The starting design was a 69-residue minibinder whose two helices, joined by a loop, both lay against the SsrA-binding protein of Chloroflexota. All structures and outcomes described here were predicted by computation, and none was measured.

Target sequence: MNKSKIIATNRKARFEYFLSDSYEAGIVLLGTEIKAIREGKVNITESYVSSHMNEIWLNNCHIGPYSAASINNHDSTRPKKLLLHKEQIAKLSSSSKMSGYTLIAVKMYLKSHRIKVQISVAKGKKLHDKRRSIKEKDQNREMRRRILRDV

Starting binder: DQDELEKRLDELDKEFNRKFKGIDKLIKKSGGKEDLKELKKLRDKFKKMFEKRFKALEERIKKEFKKDQ

Co-folded model of the target and the binder:
């Protein structure tokens, strides 16, 4: 069993979505991006995954500059191609087109000395009311804590 | 220890999902507008609490990764 080391997690993926079918993807990176990721300079929380022309892309994944590569550094949010088998791409593309479903990056990790990304099919949790619902800031915070203490 | 932190993250995710589904069922069963209002307020407080816990674990995982590098 290959042991992995988590580089970054996406707390919004777990908080805002019910996650299902997960896939391990490779990722096409520039040399400066690889080095910056090894320095821990990566944030996937605001990223999103898109399917386009039978390719799966990780967008808005922030990779900070590599300290030793001043002029020749990468663009911090360059779109990054994900590496998956054709069958997996077809499944992900099909799932992403279903109403209420999207694709999301759950974590980035090292496995066998390579950088991998876990992609999941995600269905949104309805955590907020519509704009027309009553805007409520409630002075009864203490009573609420007592009622849902164990929730 | 990254393995322990990952386990704790998975456990937190399962707990959050179970409790979120429970609260959502209570909201769907609510018949009165005042009860619904209170349940939605409590749901918002619940999500904020768990978001803080997720963020704390995420930051510890990141620190452990940098420490091993």
């Amino acid at each position: 069993m290959n042991k992995s080391k988590i580089i970054a997690t996406n707390r919004k993926a777990r908080f805002e979505y019910f996650l299902s079918d997960s896939y391990e993807a490779g990722i096409v990176l520039l040399g400066t991006e690889i080095k910056a990721i090894r320095e821990g300079k990566v944030n996937i929380t605001e990223s999103y995954v898109s399917s386009h022309m039978n390719e799966i892309w990780l967008n808005n994944c922030h990779i900070g500059p590599y300290s030793a590569a001043s002029i020749n550094n990468h663009d911090s949010t360059r779109p990054k191609k994900l590496l998956l088998h054709k069958e997996q791409i077809a499944k992900l593309s099909s799932s992403s087109k279903m109403s209420g479903y999207t694709l999301i990056a759950v974590k980035m990790y090292l496995k066998s000395h390579r950088i991998k990304v876990q992609i999941s099919v995600a269905k949104g949790k309805k955590l907020h009311d519509k704009r027309r619902s009553i805007k409520e800031k409630d002075q009864n915070r203490e009573m609420r804590r007592r009622i849902l203490r164990d929730v | 220890d990254q393995d322990e932190l990952e386990k704790r993250l998975d456990e937190l995710d399962k707990e959050f999902n179970r409790k979120f589904k429970g609260i959502d069922k209570l909201i769907k069963k609510s018949g009165g507008k005042e009860d619904l209002k209170e349940l939605k307020k409590l749901r918002d407080k619940f999500k904020k609490m768990f978001e803080k816990r997720f963020k704390a674990l995420e930051e510890r995982i990141k620190k452990e990764f940098k420490k091993d590098q």

At one end of the interface, the binder's Q2, E6, I61 and F65 gathered around the target strand carrying I6 and I7. In the middle, the binder's E58 met the target's T9 and R11, while its F16, F20 and F54 covered a patch formed by target residues R14, F15, F18, K125 and L127. Each round altered the best design so far, called the parent.

In round 1, Q2R with D68A was computed to be strongly negative for binding relative to the parent. Q2 had rested on the target's K5 and I6 and hydrogen-bonded to the I6 backbone, while D68 had grazed the same K5. The variant could not be placed reliably on the target. Both swaps made the binder more positive near a lysine, so repulsion was a plausible cause.

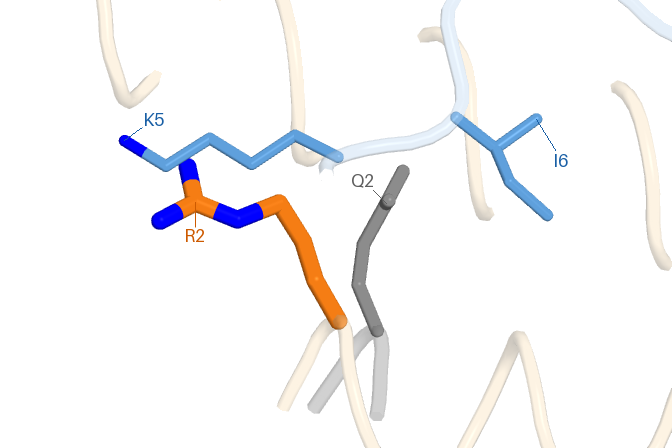
Q2R beside target K5 and I6, with the old side chain gray, the new one orange and the target's residues blue. Each close-up shows one of several predicted models, with close polar atoms joined by dashes; the discussion ignores those that don't recur across predictions.

Round 2 altered the binder by F16M and R43H, and its predicted grip loosened. The ring of F16 had lain against the target's F15 and K125, whereas methionine touched R14 and F15. Histidine, shorter than arginine, scarcely reached the target's L127. The binder's N17 also lost its hydrogen bond to target K125, and its F20 left target F18. New packing elsewhere apparently did not make up for disturbing this patch.

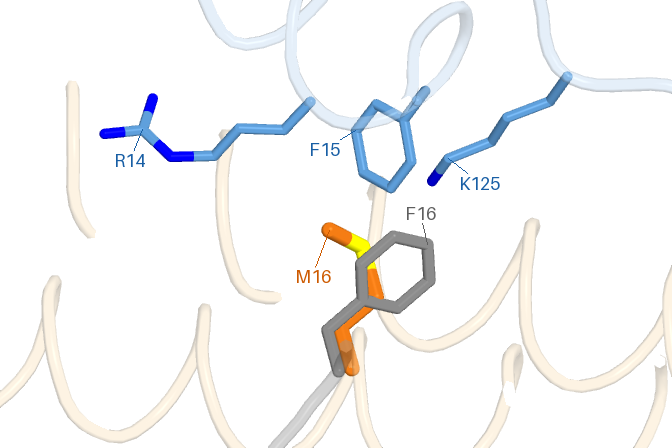
F16M among target R14, F15 and K125, with the old binder overlaid on the new pose.

For D10E with E58G, in round 3, modelled binding was lower. E58 had hydrogen-bonded to the target's T9 and to the backbone of R11, and had formed a salt bridge with the R11 side chain. Glycine, lacking a side chain, kept only a faint touch on T9, and it also tends to destabilize helices. This seemed the likelier cause, since position 10 gave up only a marginal contact with target R14.

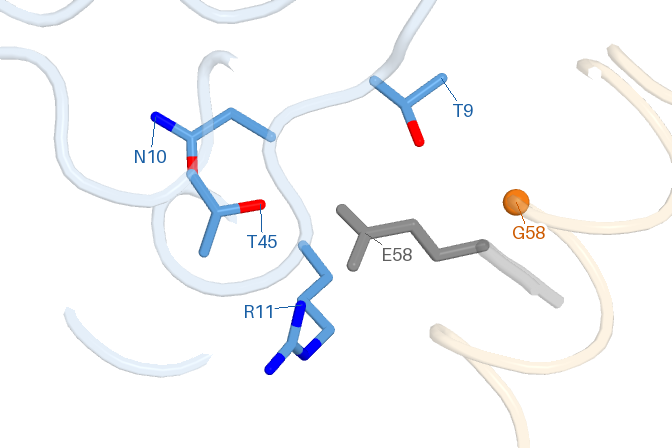
E58G beside target T9, N10, R11 and T45.

In round 4, N17H with F20Y was computed to be negative for binding. Tyrosine kept the phenylalanine's contacts with the target's F18, K125 and L127. Histidine, however, lost the asparagine's hydrogen bond to K125 and only brushed F18, and the binder's neighboring F16 and K21 each lost packing. The contacts pointed toward position 17, where a small amide may have fitted better than a ring.

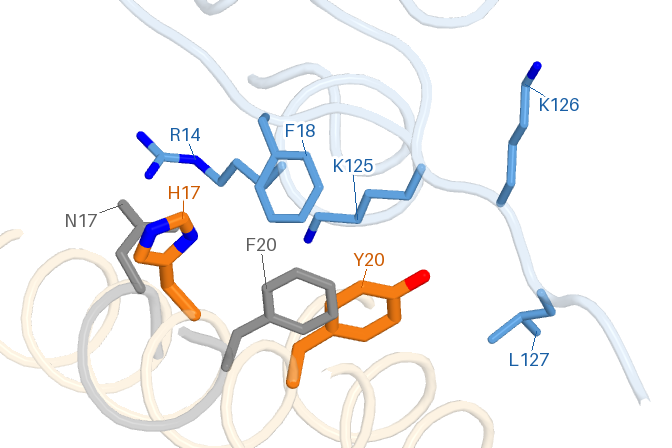
F20Y and N17H near target F18, K125 and L127.

Round 5 introduced K21R and L42F, and the expected grip stayed about as it was. Arginine lay on the target's F18 as lysine had, one long cationic side chain standing in for another. Phenylalanine at 42 kept the leucine's contact with target L148 but not with R144. The pair was not carried forward.

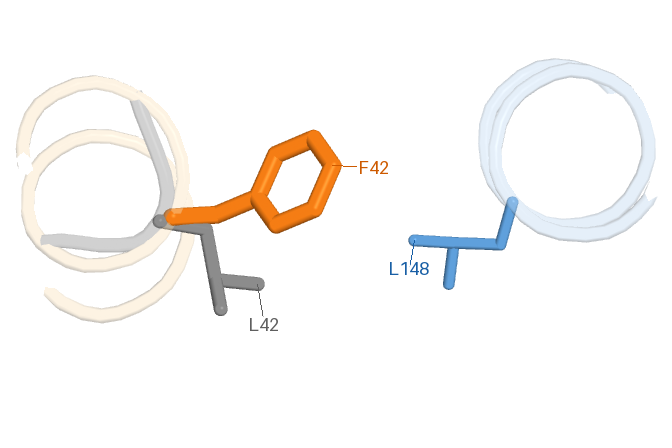
L42F beside target L148, with the old binder overlaid on the new pose.

For K40M with R43Q, in round 6, predicted binding was roughly steady. K40 had skimmed the target's D129, and methionine settled against R131 instead, while glutamine at 43 kept little of the arginine's packing on target L127. The binder shifted, and its K19 parted from the target's D150 and V151. Gains and losses may have cancelled, and the parent was retained.

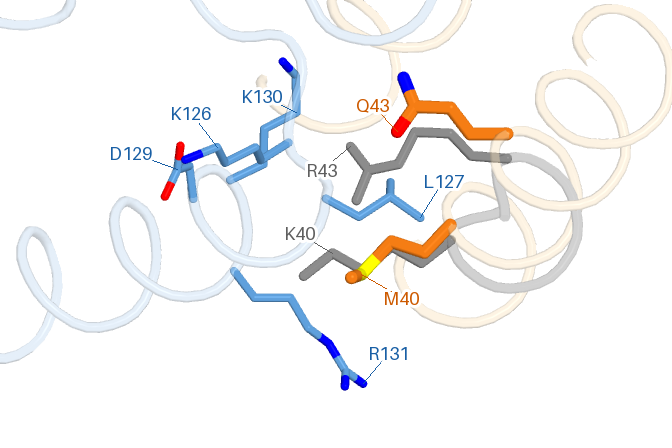
R43Q and K40M along the target segment from K126 to R131.

In round 7, D44Y with F65P was computed to be severely negative for binding. D44 had had no lasting partner, but F65 had nestled among the target's I7, R38, G40 and L110. No dependable arrangement of the complex emerged. Proline cannot cover the surface that a phenyl ring does, and it interrupts helical hydrogen bonding, which made F65P the stronger suspect.

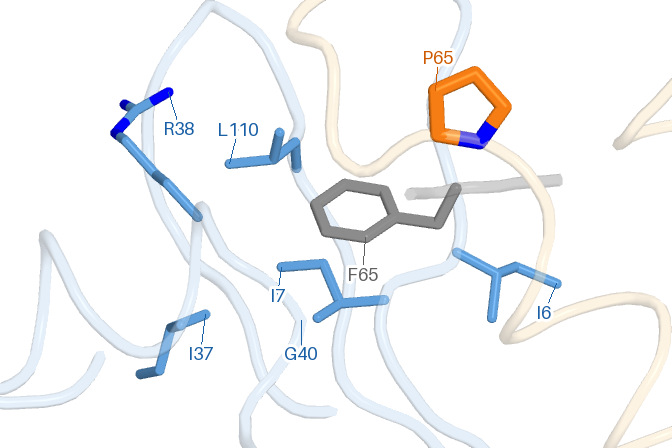
F65P near target I7, R38, G40 and L110, with the variant overlaid on the parent's pose.

Round 8 changed the binder by D13N and I61Y, and its modelled grip loosened greatly. D13 had lain against the target's R14 and I61 against its I6, but the variant's position was too uncertain to assign contacts. Removing a negative charge beside arginine could have hurt, as could crowding the target strand with a bulky tyrosine.

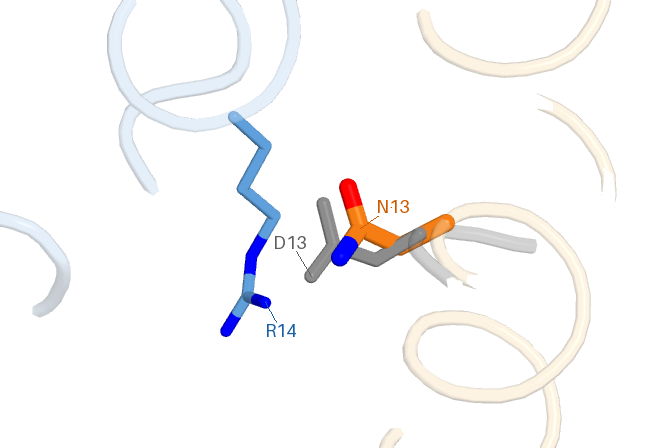
D13N beside target R14, with the variant overlaid on the parent's pose.

For K28Y with E51M, in round 9, predicted binding was higher. K28 had made no steady contact, whereas Y28 lay against the target's H128 and R132 and hydrogen-bonded to R132, including a bond between the two backbones. M51 kept the glutamate's contact with target F15, offering that ring a more hydrophobic neighbor, and also reached R11. The binder's D24 newly engaged target L127 and hydrogen-bonded to H128. Either swap could have supplied the gain, and both passed into the new parent.

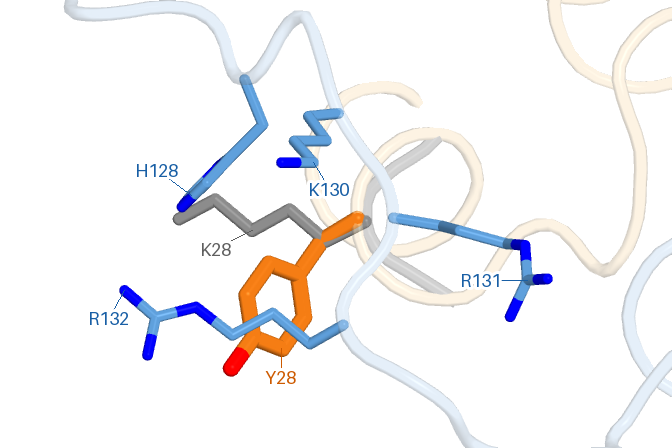
K28Y near target H128, R131 and R132, with the old binder overlaid on the new pose.

In round 10, D13F with K29P was computed to be sharply negative against this parent. D13 had touched the target's R14, and the backbone of K29 had hydrogen-bonded to target N140. The variant found no convincing placement. One swap again removed the acid beside R14 and the other put proline into the first helix, so either lost charge pairing or a distorted backbone might have been responsible.

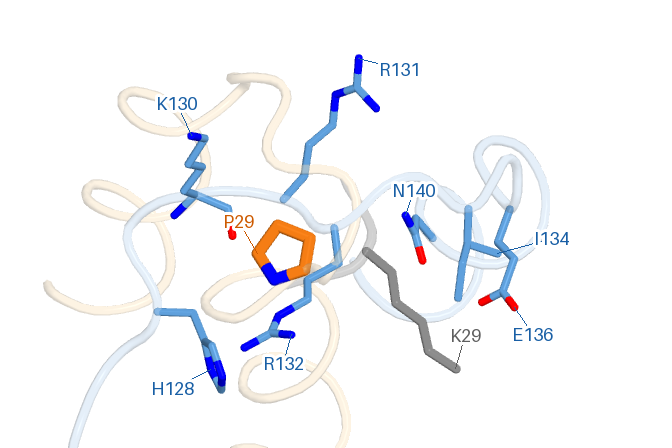
K29P near target H128, R132 and N140, with the variant overlaid on the parent's pose.

Round 11 brought in S30A and D35S, and the predicted grip became far looser. The loop residue at 30 touched the target only lightly before and after. D35, however, had formed salt bridges with the target's K137 and R144, and serine held neither. The binder's L39 and L42 also lost packing. Although its D10 and D13 gained salt bridges to target R14, the losses around the start of the second helix apparently mattered more.

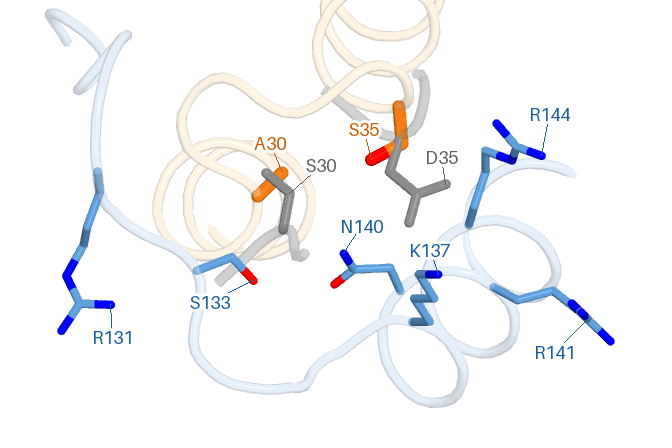
S30A and D35S near target S133, K137, N140 and R144.

For F20Y with G32S, in round 12, modelled binding was about level. Tyrosine preserved the packing on the target's F18, K125 and L127 and added a hydrogen bond to the K125 backbone. Serine at 32, like glycine, merely grazed target R131. A new hydrogen bond need not pay, because its partners must give up bonds to water. The tolerance of tyrosine here also cast further suspicion on N17H in round 4, though the parents differed. Neither swap was kept.

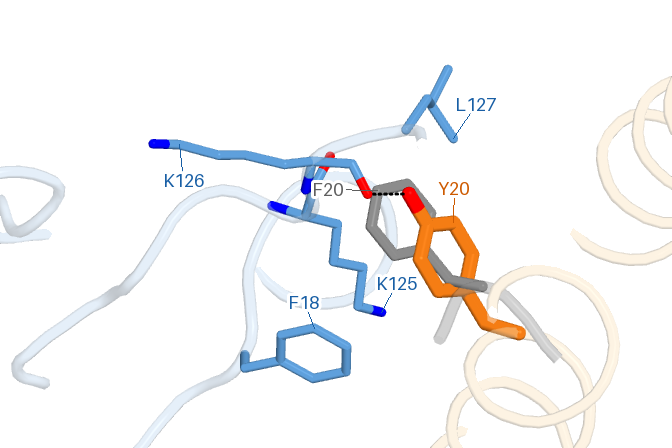
F20Y against target F18, K125, K126 and L127.

In round 13, D13E with F46V was computed to be positive for binding. Glutamate, one methylene longer than aspartate, kept the packing on the target's R14 and added a salt bridge, and the binder's D10 paired with the same arginine. F46 had only skimmed target V151, and valine made no regular contact. Elsewhere the binder's I61 gained target T9, while its D35 lost R144 and its F65 lost L110. Better reach toward R14 was a reasonable explanation, although D13E was never tried alone. This variant became the parent.

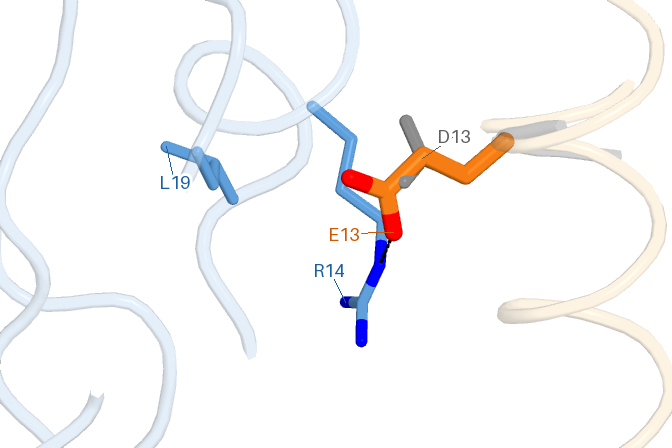
D13E beside target R14 and L19.

Round 14 altered the binder by R43F and E58R, and its expected grip weakened drastically. In the parent, R43 had rested on the target's L127 and paired with D129, while E58 had held target T9 and R11. No trustworthy complex was obtained. Phenylalanine could not replace a salt bridge, and arginine at 58 would have faced another arginine, so both swaps probably spoiled the match of charges.

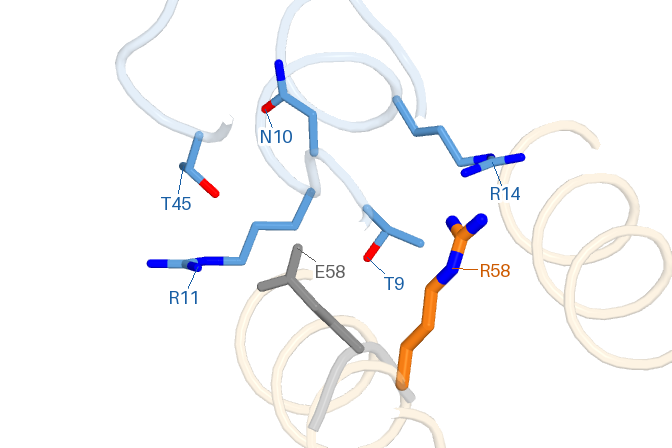
E58R near target T9, R11 and R14, with the variant overlaid on the parent's pose.

For M51K with E58M, in round 15, predicted binding was much lower. M51 had lain on the target's F15, and E58 had made its polar bonds to T9 and R11. Where the variant sat remained unresolved. Methionine has roughly the length of glutamate without its carboxylate, and lysine added positive charge near an already basic surface. Filling the space at 58 was seemingly not enough.

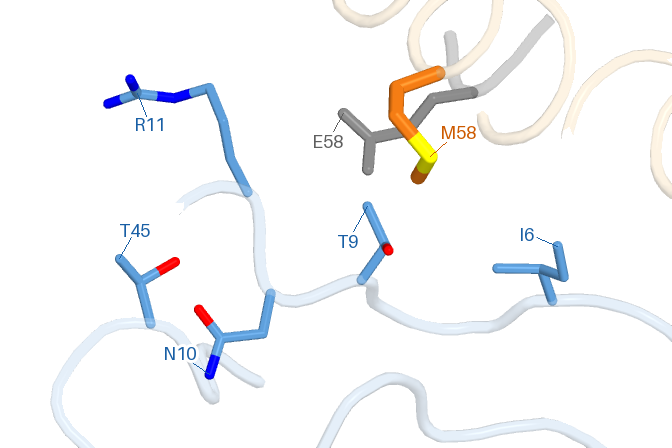
E58M beside target T9, N10 and R11.

In round 16, D10S with F65N was computed to be strongly negative for binding. Serine lost the salt bridge from position 10 to the target's R14. F65 had spanned target K5, I7, R38 and G40, whereas asparagine kept only K5 and added a hydrogen bond to the I6 backbone. That bond appeared a poor exchange for broad aromatic packing and a charge pair, and the parent stood.

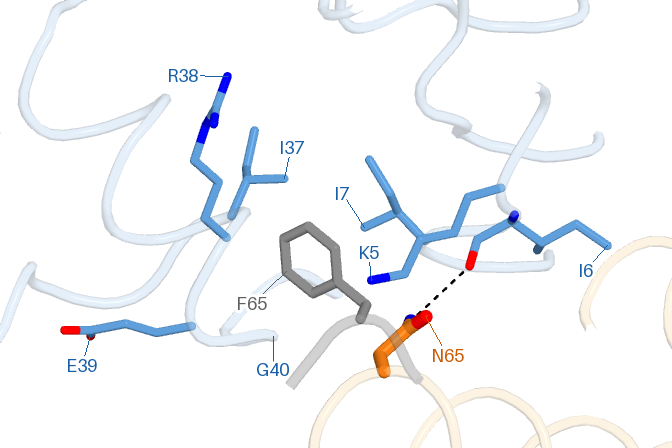
F65N among target K5, I6, I7, R38 and G40.

The best design overall came from round 13 and carried D13E, K28Y, F46V and E51M. It was predicted to bind far better than the starting design, and its interface was modelled with confidence.

Final binder: DQDELEKRLDELEKEFNRKFKGIDKLIYKSGGKEDLKELKKLRDKVKKMFMKRFKALEERIKKEFKKDQ

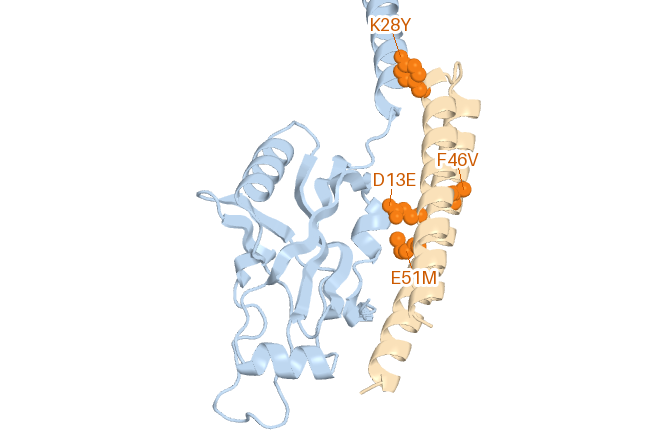
The whole final complex, with the target pale blue, the binder pale orange and the side chains that differ from the start as orange spheres.

Taken together, the predictions favored acidic side chains placed to meet this target's basic ones: glutamate at binder position 58 against T9 and R11, aspartate at 10 and glutamate at 13 around R14, and probably aspartate at 35, though its salt bridges did not persist in the final model. They also favored broad nonpolar contact, with the binder's F16, M51 and F54 around target F15, phenylalanine or tyrosine at 20 against target F18 and L127, and I61 and F65 along the target strand bearing I6 and I7. The binder's N17 supplied a hydrogen bond to target K125, and its D24 and Y28 extended the interface to target H128.

Because the swaps came in pairs, each preference remained an inference. Binder positions 21, 32, 40, 42 and 46 accepted the changes tried. The predictions disfavored designs that removed or reversed the interface acids, added positive charge near the target's K5 or R11, gave up the aromatic rings at 16 or 65, or placed proline in a helix.